# Reshaping a minibinder for ribosome-binding factor A

The surface this binder covers on ribosome-binding factor A centers on a long helix near the target's C-terminus, where isoleucine, leucine and valine sit among polar and charged residues. Beside it lie a stretch of sheet, a tyrosine-bearing loop and parts of other helices. The binder has 65 residues and three helices.

Target sequence: MNIRRKRGLEKEISRIIGTAILLEVKNEKIRNLVTVKSVNLSPDARYADVIMSILDYKQNINKEKLLEELNKLKGFFRKKVGENLEIRYTPEIRIHLDDSVEYSVKISKILKEAIATVNIDSEE

Starting binder: GEPEPEFSEEFQEEMEREMRKMKKIARRYDSFEDFLEFIRKVSGDLDDEIVAFLRKLFIEAKEQQ

This is the structural model for those sequences.
């Protein structure tokens, strides 16, 4: 598989899983806590490594339990990928959590920039 | 490697404040696409992870109205 096709599939898998989390996952903790950061297809396309960011600035998330719950959804995610991509063999889904400070700081920076451009004092 | 530093109480409080203010701003827009366009004008290109976060924030803002 060439690099352009690999990157295109990774982006599509990321969108499919992200949309499924937003619209079809009923567990509110999962839906509100995780975002797909990236997808990496193995060279043989048998596995899709899905990196999910968590927004844990309050430091109150049990990451082992969250990953356990996400792993129960691997079959569901694989089904969504197979239904939404025209591929002969749907890759197996492997889920990894990323709780880096970098994500939270990036979010904060974007929020601050947008807030600075708007007059919130007219909120009355 | 060493574990990531924990977030200070000050950062946590600031983030909560920023989230509340952003939800107020988001409520001013009828569609997520218009809200996203505003953020892009301010911050430039946004990766898909950040767009997904903003979509969740926008939905929450409308639900809590």
């Amino acid at each position: 598989m060439n690099i352009r096709r690999k990157r295109g599939l990774e982006k599509e898998i990321s969108r499919i899983i992200g949309t499924a989390i937003l619209l079809e996952v009923k567990n509110e903790k999962i839906r509100n806590l995780v975002t797909v950061k990236s997808v990496n297809l193995s060279p043989d396309a048998r596995y899709a490594d899905v990196i999910m960011s968590i927004l844990d600035y309050k430091q109150n998330i049990n990451k082992e339990k969250l990953l356990e719950e996400l792993n129960k959804l691997k079959g569901f995610f694989r089904k969504k990928v197979g239904e939404n991509l025209e591929i002969r063999y749907t890759p197996e889904i492997r889920i990894h959590l990323d709780d880096s400070v970098e994500y939270s700081v990036k979010i904060s920076k974007i929020l601050k920039e947008a807030i600075a451009t708007v007059n919130i004092d007219s909120e009355e | 490697g060493e574990p990531e530093p924990e977030f200070s109480e000050e950062f946590q409080e600031e983030m909560e404040r920023e989230m509340r203010k952003m939800k107020k701003i988001a409520r001013r827009y009828d569609s997520f696409e218009d809200f996203l366009e505003f953020i892009r004008k301010v911050s430039g290109d946004l990766d898909d992870e950040i767009v997904a976060f903003l979509r969740k924030l926008f939905i929450e803002a409308k639900e809590q109205q």

All structures and binding effects here are computed predictions, not laboratory measurements. Each candidate is made from the best design so far, called the parent, and compared with it. Substitutions are always in the binder.

## A52→Q

A52, in the binder's third helix, only grazes target T35. If the binder takes on A52→Q, its engagement with the target is predicted to improve. The glutamine rests against T35 and hydrogen-bonds to the backbone of target V36, while binder K56 gains a bond to the backbone of target R31. The longer, polar side chain probably reaches partners that alanine cannot. This candidate becomes the parent.

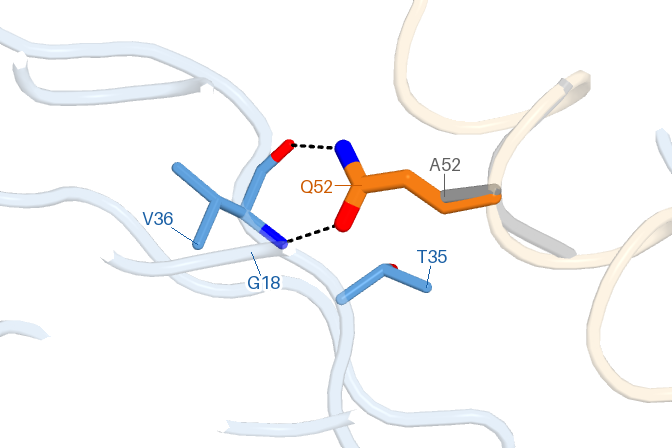
A52→Q beside target T35 and V36, with the old side chain gray, the new one orange and target residues blue. Here and below, any dashes link polar atoms that lie close in one sampled model; the text goes by what most predictions agree on, which may be fewer bonds.

## M15→Q

In the first helix, M15 nestles among target Y57, S104, I107 and S108. Taken alone, the M15→Q variant is expected to bind less tightly than the parent. Glutamine keeps Y57 and hydrogen-bonds to S108 but loses S104 and I107, and binder E18 gives up its own bond to S108. An amide seems a poor replacement for methionine's nonpolar packing, and the parent stays.

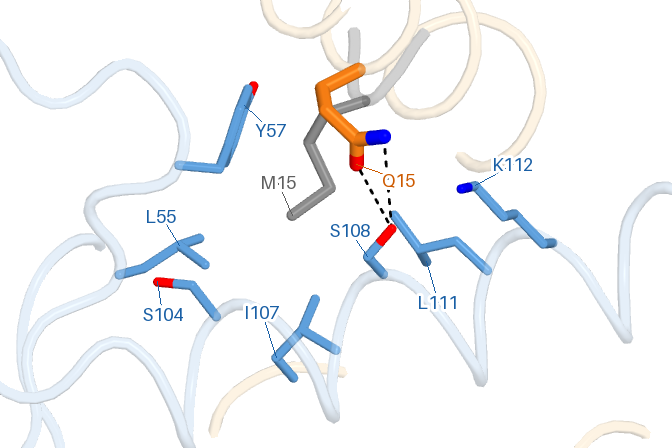
M15→Q among target Y57, S104, I107 and S108.

## E16→L

Next door, E16 lies against target Y57 and K58, forming a salt bridge with the lysine. When introduced into this binder, E16→L has little effect on predicted binding. Leucine touches both residues without the charge pairing, which suggests that the salt bridge is dispensable. The parent keeps E16.

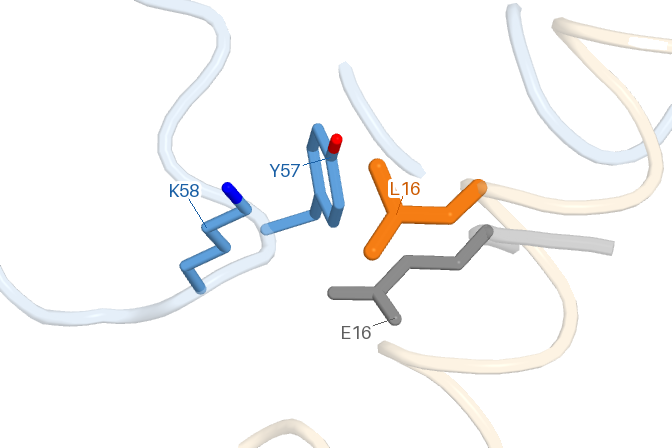
E16→L next to target Y57 and K58.

## M22→W

M22, farther along the first helix, meets target L111 and A114. With M22→W, modelled engagement is severely impaired. Tryptophan contacts target I107, I110 and L111, while binder Q12, M15 and E16 lose touch with target Y57, S104 and K58, respectively. The bulky ring may shift the whole helix out of its seat. Methionine stays.

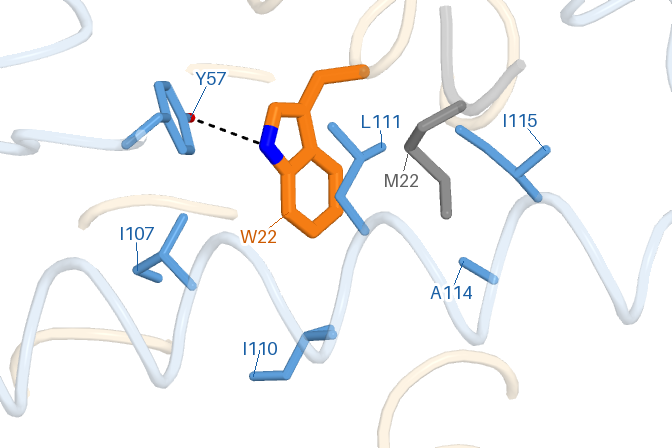
M22→W with target I107, I110, L111 and A114.

## E18→R

E18, also in the first helix, hydrogen-bonds to target S108 and lies against L111, K112 and I115. The E18→R variant is predicted to bind more tightly than the parent. Arginine retains those contacts and adds a hydrogen bond to the S108 backbone. Its reach and hydrogen-bond donors plausibly outweigh the cost of a positive charge near K112. This is the new parent, carrying Q52 and R18.

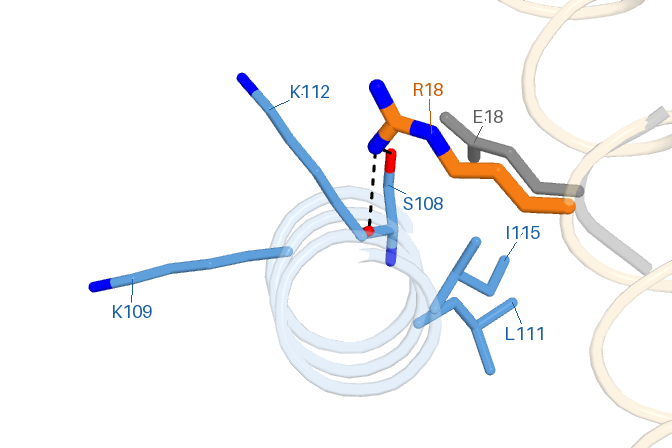
E18→R alongside target S108, L111, K112 and I115.

## D47→S

From the loop between the second and third helices, D47 forms a salt bridge with target K106. Introducing D47→S leaves computed binding about where it was. Serine finds no lasting partner, and binder E49 also loses its bridge to K106. These charge pairs may be worth little because water competes for them. The parent is unchanged.

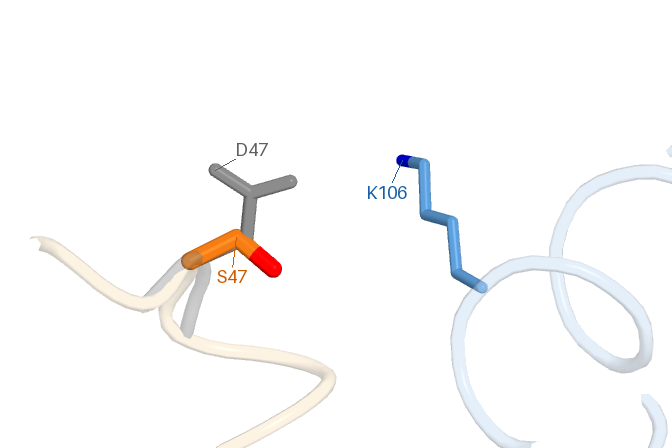
D47→S near target K106.

## Q12→A

Early in the first helix, Q12 leans on target Y57 and K58. If the binder takes on Q12→A, its engagement is expected to be preserved. Alanine still touches Y57, and binder F11 picks up target V105. Glutamine's amide appears unnecessary here, but the substitution is not carried forward.

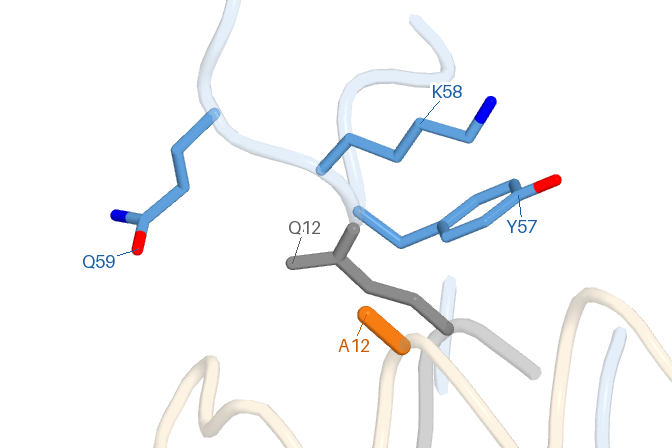
Q12→A beside target Y57, K58 and Q59.

## F7→G

F7, in the binder's N-terminal loop, contacts target Y57, Q59, V101 and S104. On its own, F7→G is predicted to bind about as tightly as the parent. Glycine merely brushes Y57 and Q59, and the contacts do not explain why losing the ring costs so little. The parent retains F7.

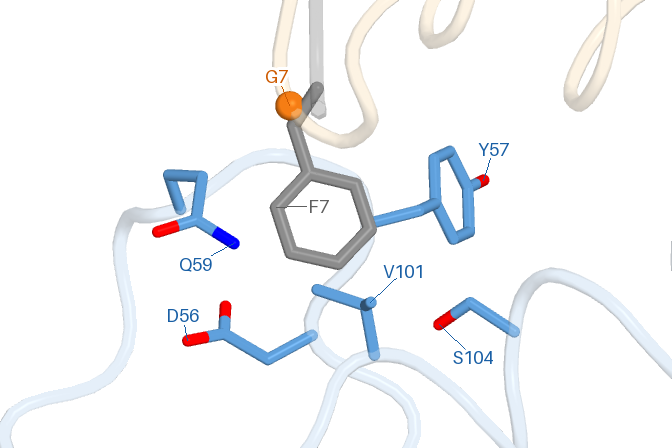
F7→G with target Y57, Q59, V101 and S104.

## L46→V

L46 sits in the loop before the third helix, just within reach of target I110. In this binder, L46→V has no clear effect on modelled binding. Valine's contact with I110 is similarly faint, so neither side chain seems to contribute much. Leucine remains.

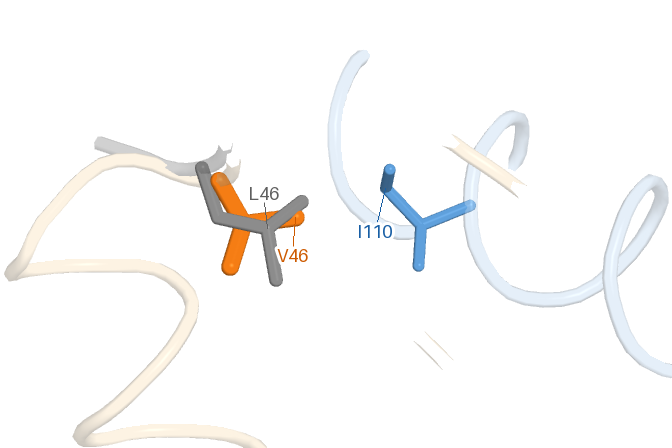
L46→V near target I110.

## I39→P and E49→R

I39, in the second helix, skims target I110 and A114. E49, in the third, touches target K37 and Y103, hydrogen-bonds to S53 and pairs with K106. If the binder takes on both I39→P and E49→R, its predicted engagement weakens.

Proline settles against A114. Arginine keeps the K37, Y103 and S53 contacts and forms a salt bridge with target E102, but brings positive charge close to K37 and K106. Repulsion could be responsible, as could proline's tendency to disrupt helices. Neither substitution is tested alone, and neither is kept.

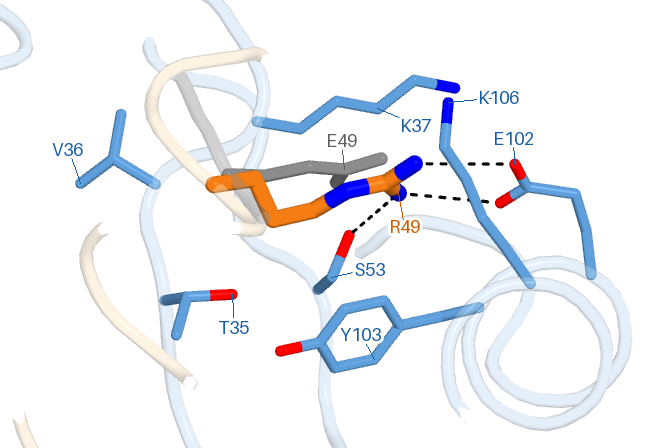
E49→R among target K37, S53, E102, Y103 and K106.

## Q12→L

The parent's Q12 still rests on target Y57 and K58. Taken alone, the Q12→L variant is expected to bind far less tightly. Leucine contacts target Y57 and Q59, and binder F7 loses Y57. Since alanine is tolerated, leucine's branched bulk may fit this target loop badly, though the contacts hardly account for so large a drop. The candidate is set aside.

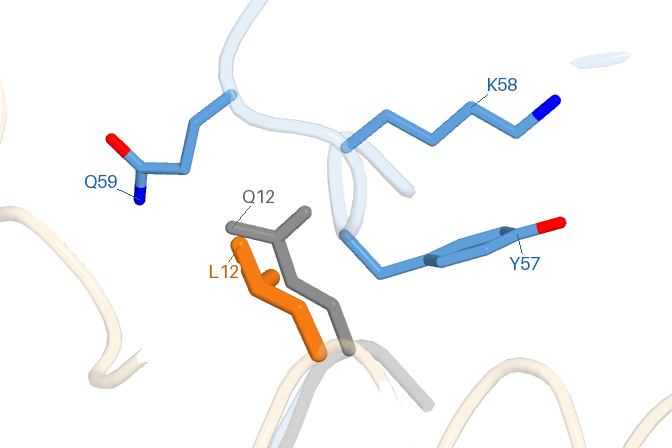
Q12→L beside target Y57, K58 and Q59.

## I25→V

Late in the first helix, I25 touches target I115, V118 and I120. When introduced, I25→V makes little difference to predicted binding. The shorter valine keeps only I120, suggesting some latitude at this end of the interface. The parent keeps isoleucine.

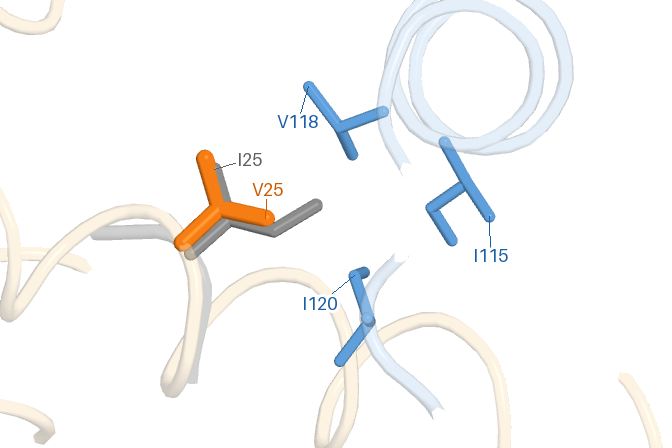
I25→V with target I115, V118 and I120.

## M19→I

M19 reaches from the first helix to target L111. With M19→I, computed engagement holds steady. Isoleucine meets target Y57 instead, while binder F53 gains contact with L111, perhaps compensating for the departed methionine. The parent stands.

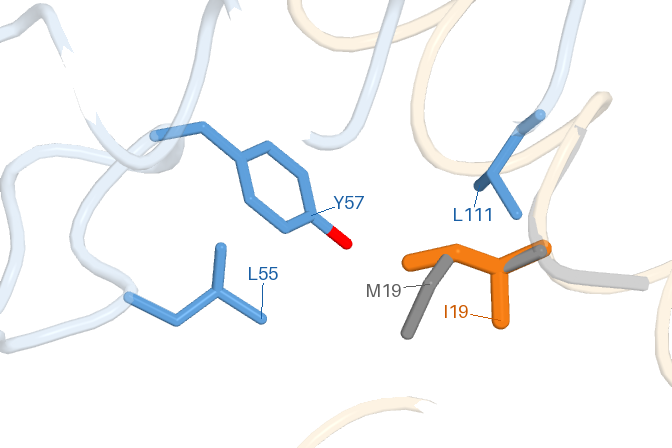
M19→I among target L55, Y57 and L111.

## E6→D

E6, in the N-terminal loop, lies against target V101. The E6→D variant is predicted to match the parent in affinity. Aspartate has the same charge but less reach and makes no consistent contact, so the touch on V101 probably matters little. E6 stays.

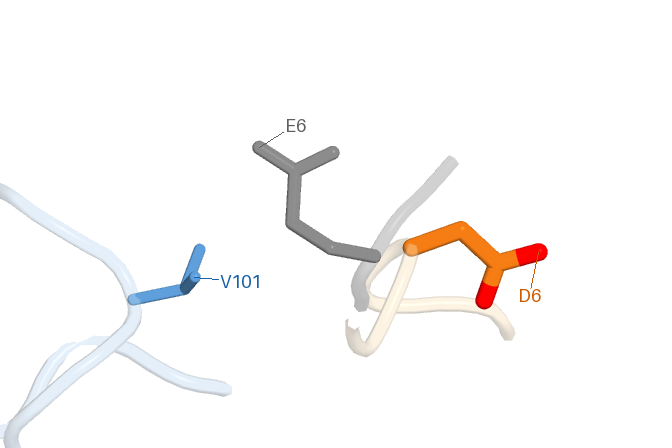
E6→D near target V101.

## E16→T and E60→Q

E16 in the first helix contacts target Y57 and forms its salt bridge with K58, while E60 in the third scarcely reaches target N32. Introduced together, E16→T and E60→Q improve predicted binding.

Threonine only grazes Y57 and K58, and glutamine hydrogen-bonds to N32. That bond is a plausible contributor, and E16→L has already suggested that the salt bridge can go, but the gain cannot be assigned to either substitution. Both join Q52 and R18 in the new parent.

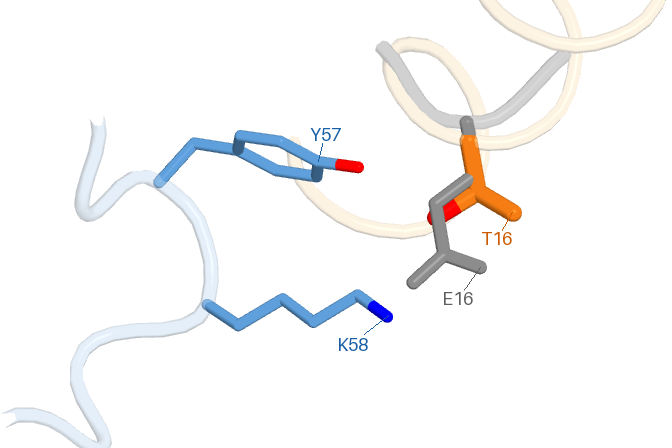
E16→T next to target Y57 and K58.

## P3→E

P3, near the start of the N-terminal loop, has no stable contact with the target. If the binder takes on P3→E, its engagement is expected to stay much the same. Glutamate finds no partner either, presumably because it is too far away. It is not adopted.

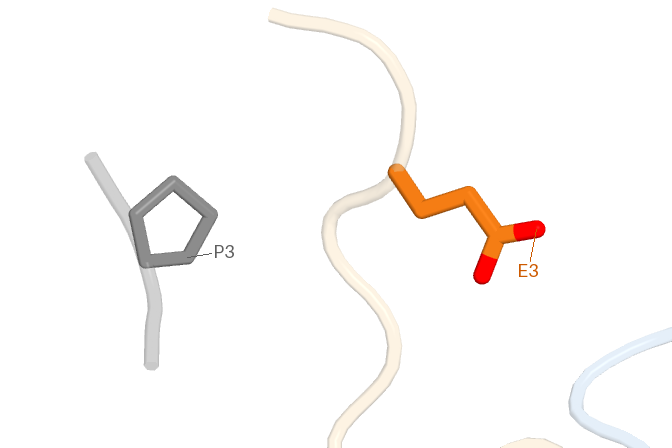
P3→E, with the old binder laid onto the new pose and no target residue close enough to draw.

## M15→S

In the current parent, M15 sits against target Y57, I107 and S108. By itself, M15→S is predicted to bind far more weakly. Serine retains only Y57, and binder R18 loses its bond to the S108 backbone. Together with the milder loss from glutamine, this suggests that the site needs both length and nonpolar character. M15 is retained.

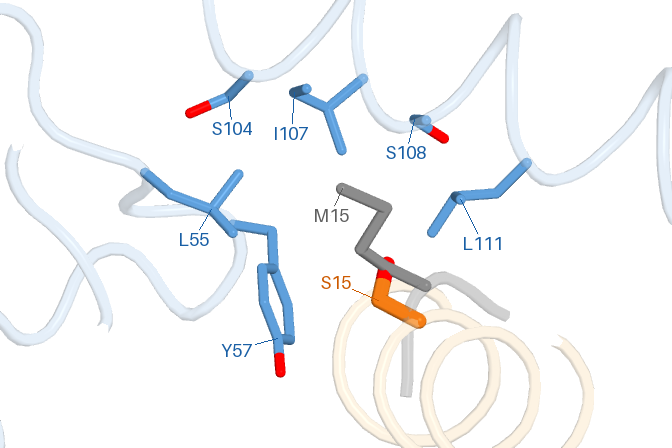
M15→S among target Y57, S104, I107 and S108.

## R55→A and I59→V

R55 and I59, a turn apart in the third helix, both rest on target L22. Introducing R55→A with I59→V leaves modelled binding essentially unchanged. Both smaller side chains make only glancing contact with L22, which hints that this patch is peripheral. The pair is not kept.

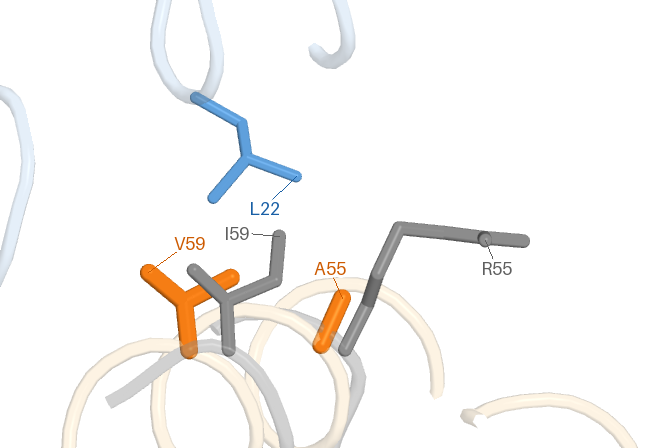
R55→A and I59→V beside target L22.

## R55→A

Here R55, lying against target L22, changes while I59 stays. With R55→A alone, predicted engagement is again preserved. Alanine now sits against L22, so arginine's length and charge appear unnecessary. The parent remains as it is.

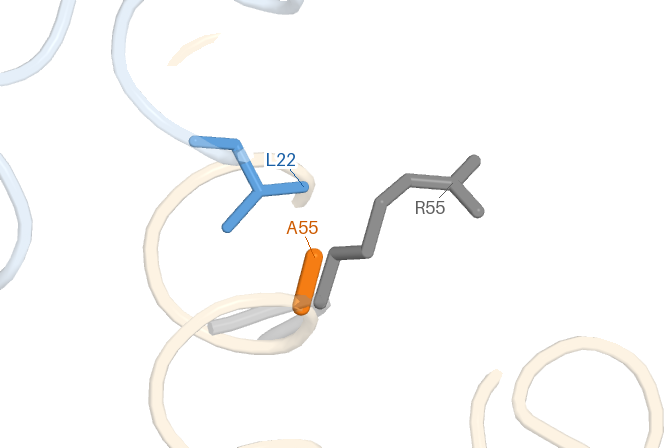
R55→A beside target L22.

## The resulting design

The best design carries E16→T, E18→R, A52→Q and E60→Q. It is predicted to bind far better than the starting binder, and its interface is modelled with confidence.

Final binder: GEPEPEFSEEFQEEMTRRMRKMKKIARRYDSFEDFLEFIRKVSGDLDDEIVQFLRKLFIQAKEQQ

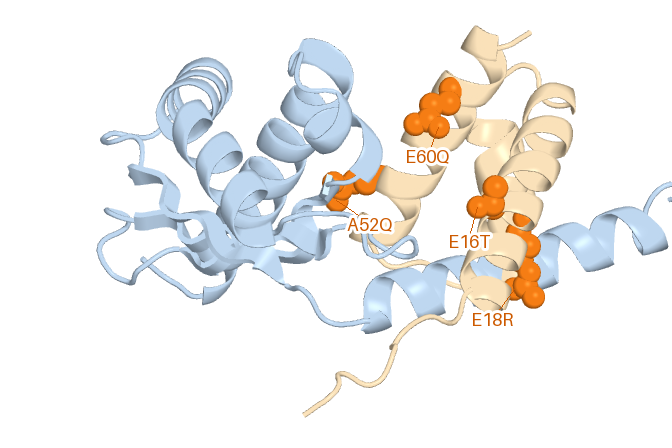
The final complex, with the target pale blue, the binder pale orange and the side chains that differ from the start as orange spheres.

## What this target wants from a binder

The predictions favor flexible, nonpolar side chains against the target's long helix: binder M15 by target Y57 and I107, and binder M22 by target L111 and A114. Binder F38, I50 and F53 extend this hydrophobic surface, although no candidate tests them.

Around that core, they favor long polar side chains that can hydrogen-bond to the target's backbone, with arginine at binder position 18 reaching target S108 and glutamine at 52 reaching target V36. Neutral, polar T16 and Q60 are favored as a pair. The salt bridges to target K58 and K106 each seem dispensable, and the binder's loops and its contacts with target L22 tolerate the changes tried.

The predictions argue against polar or small residues at binder position 15, a bulky ring at 22, leucine at 12, and the combination of proline at 39 with arginine at 49, beside the target's lysines.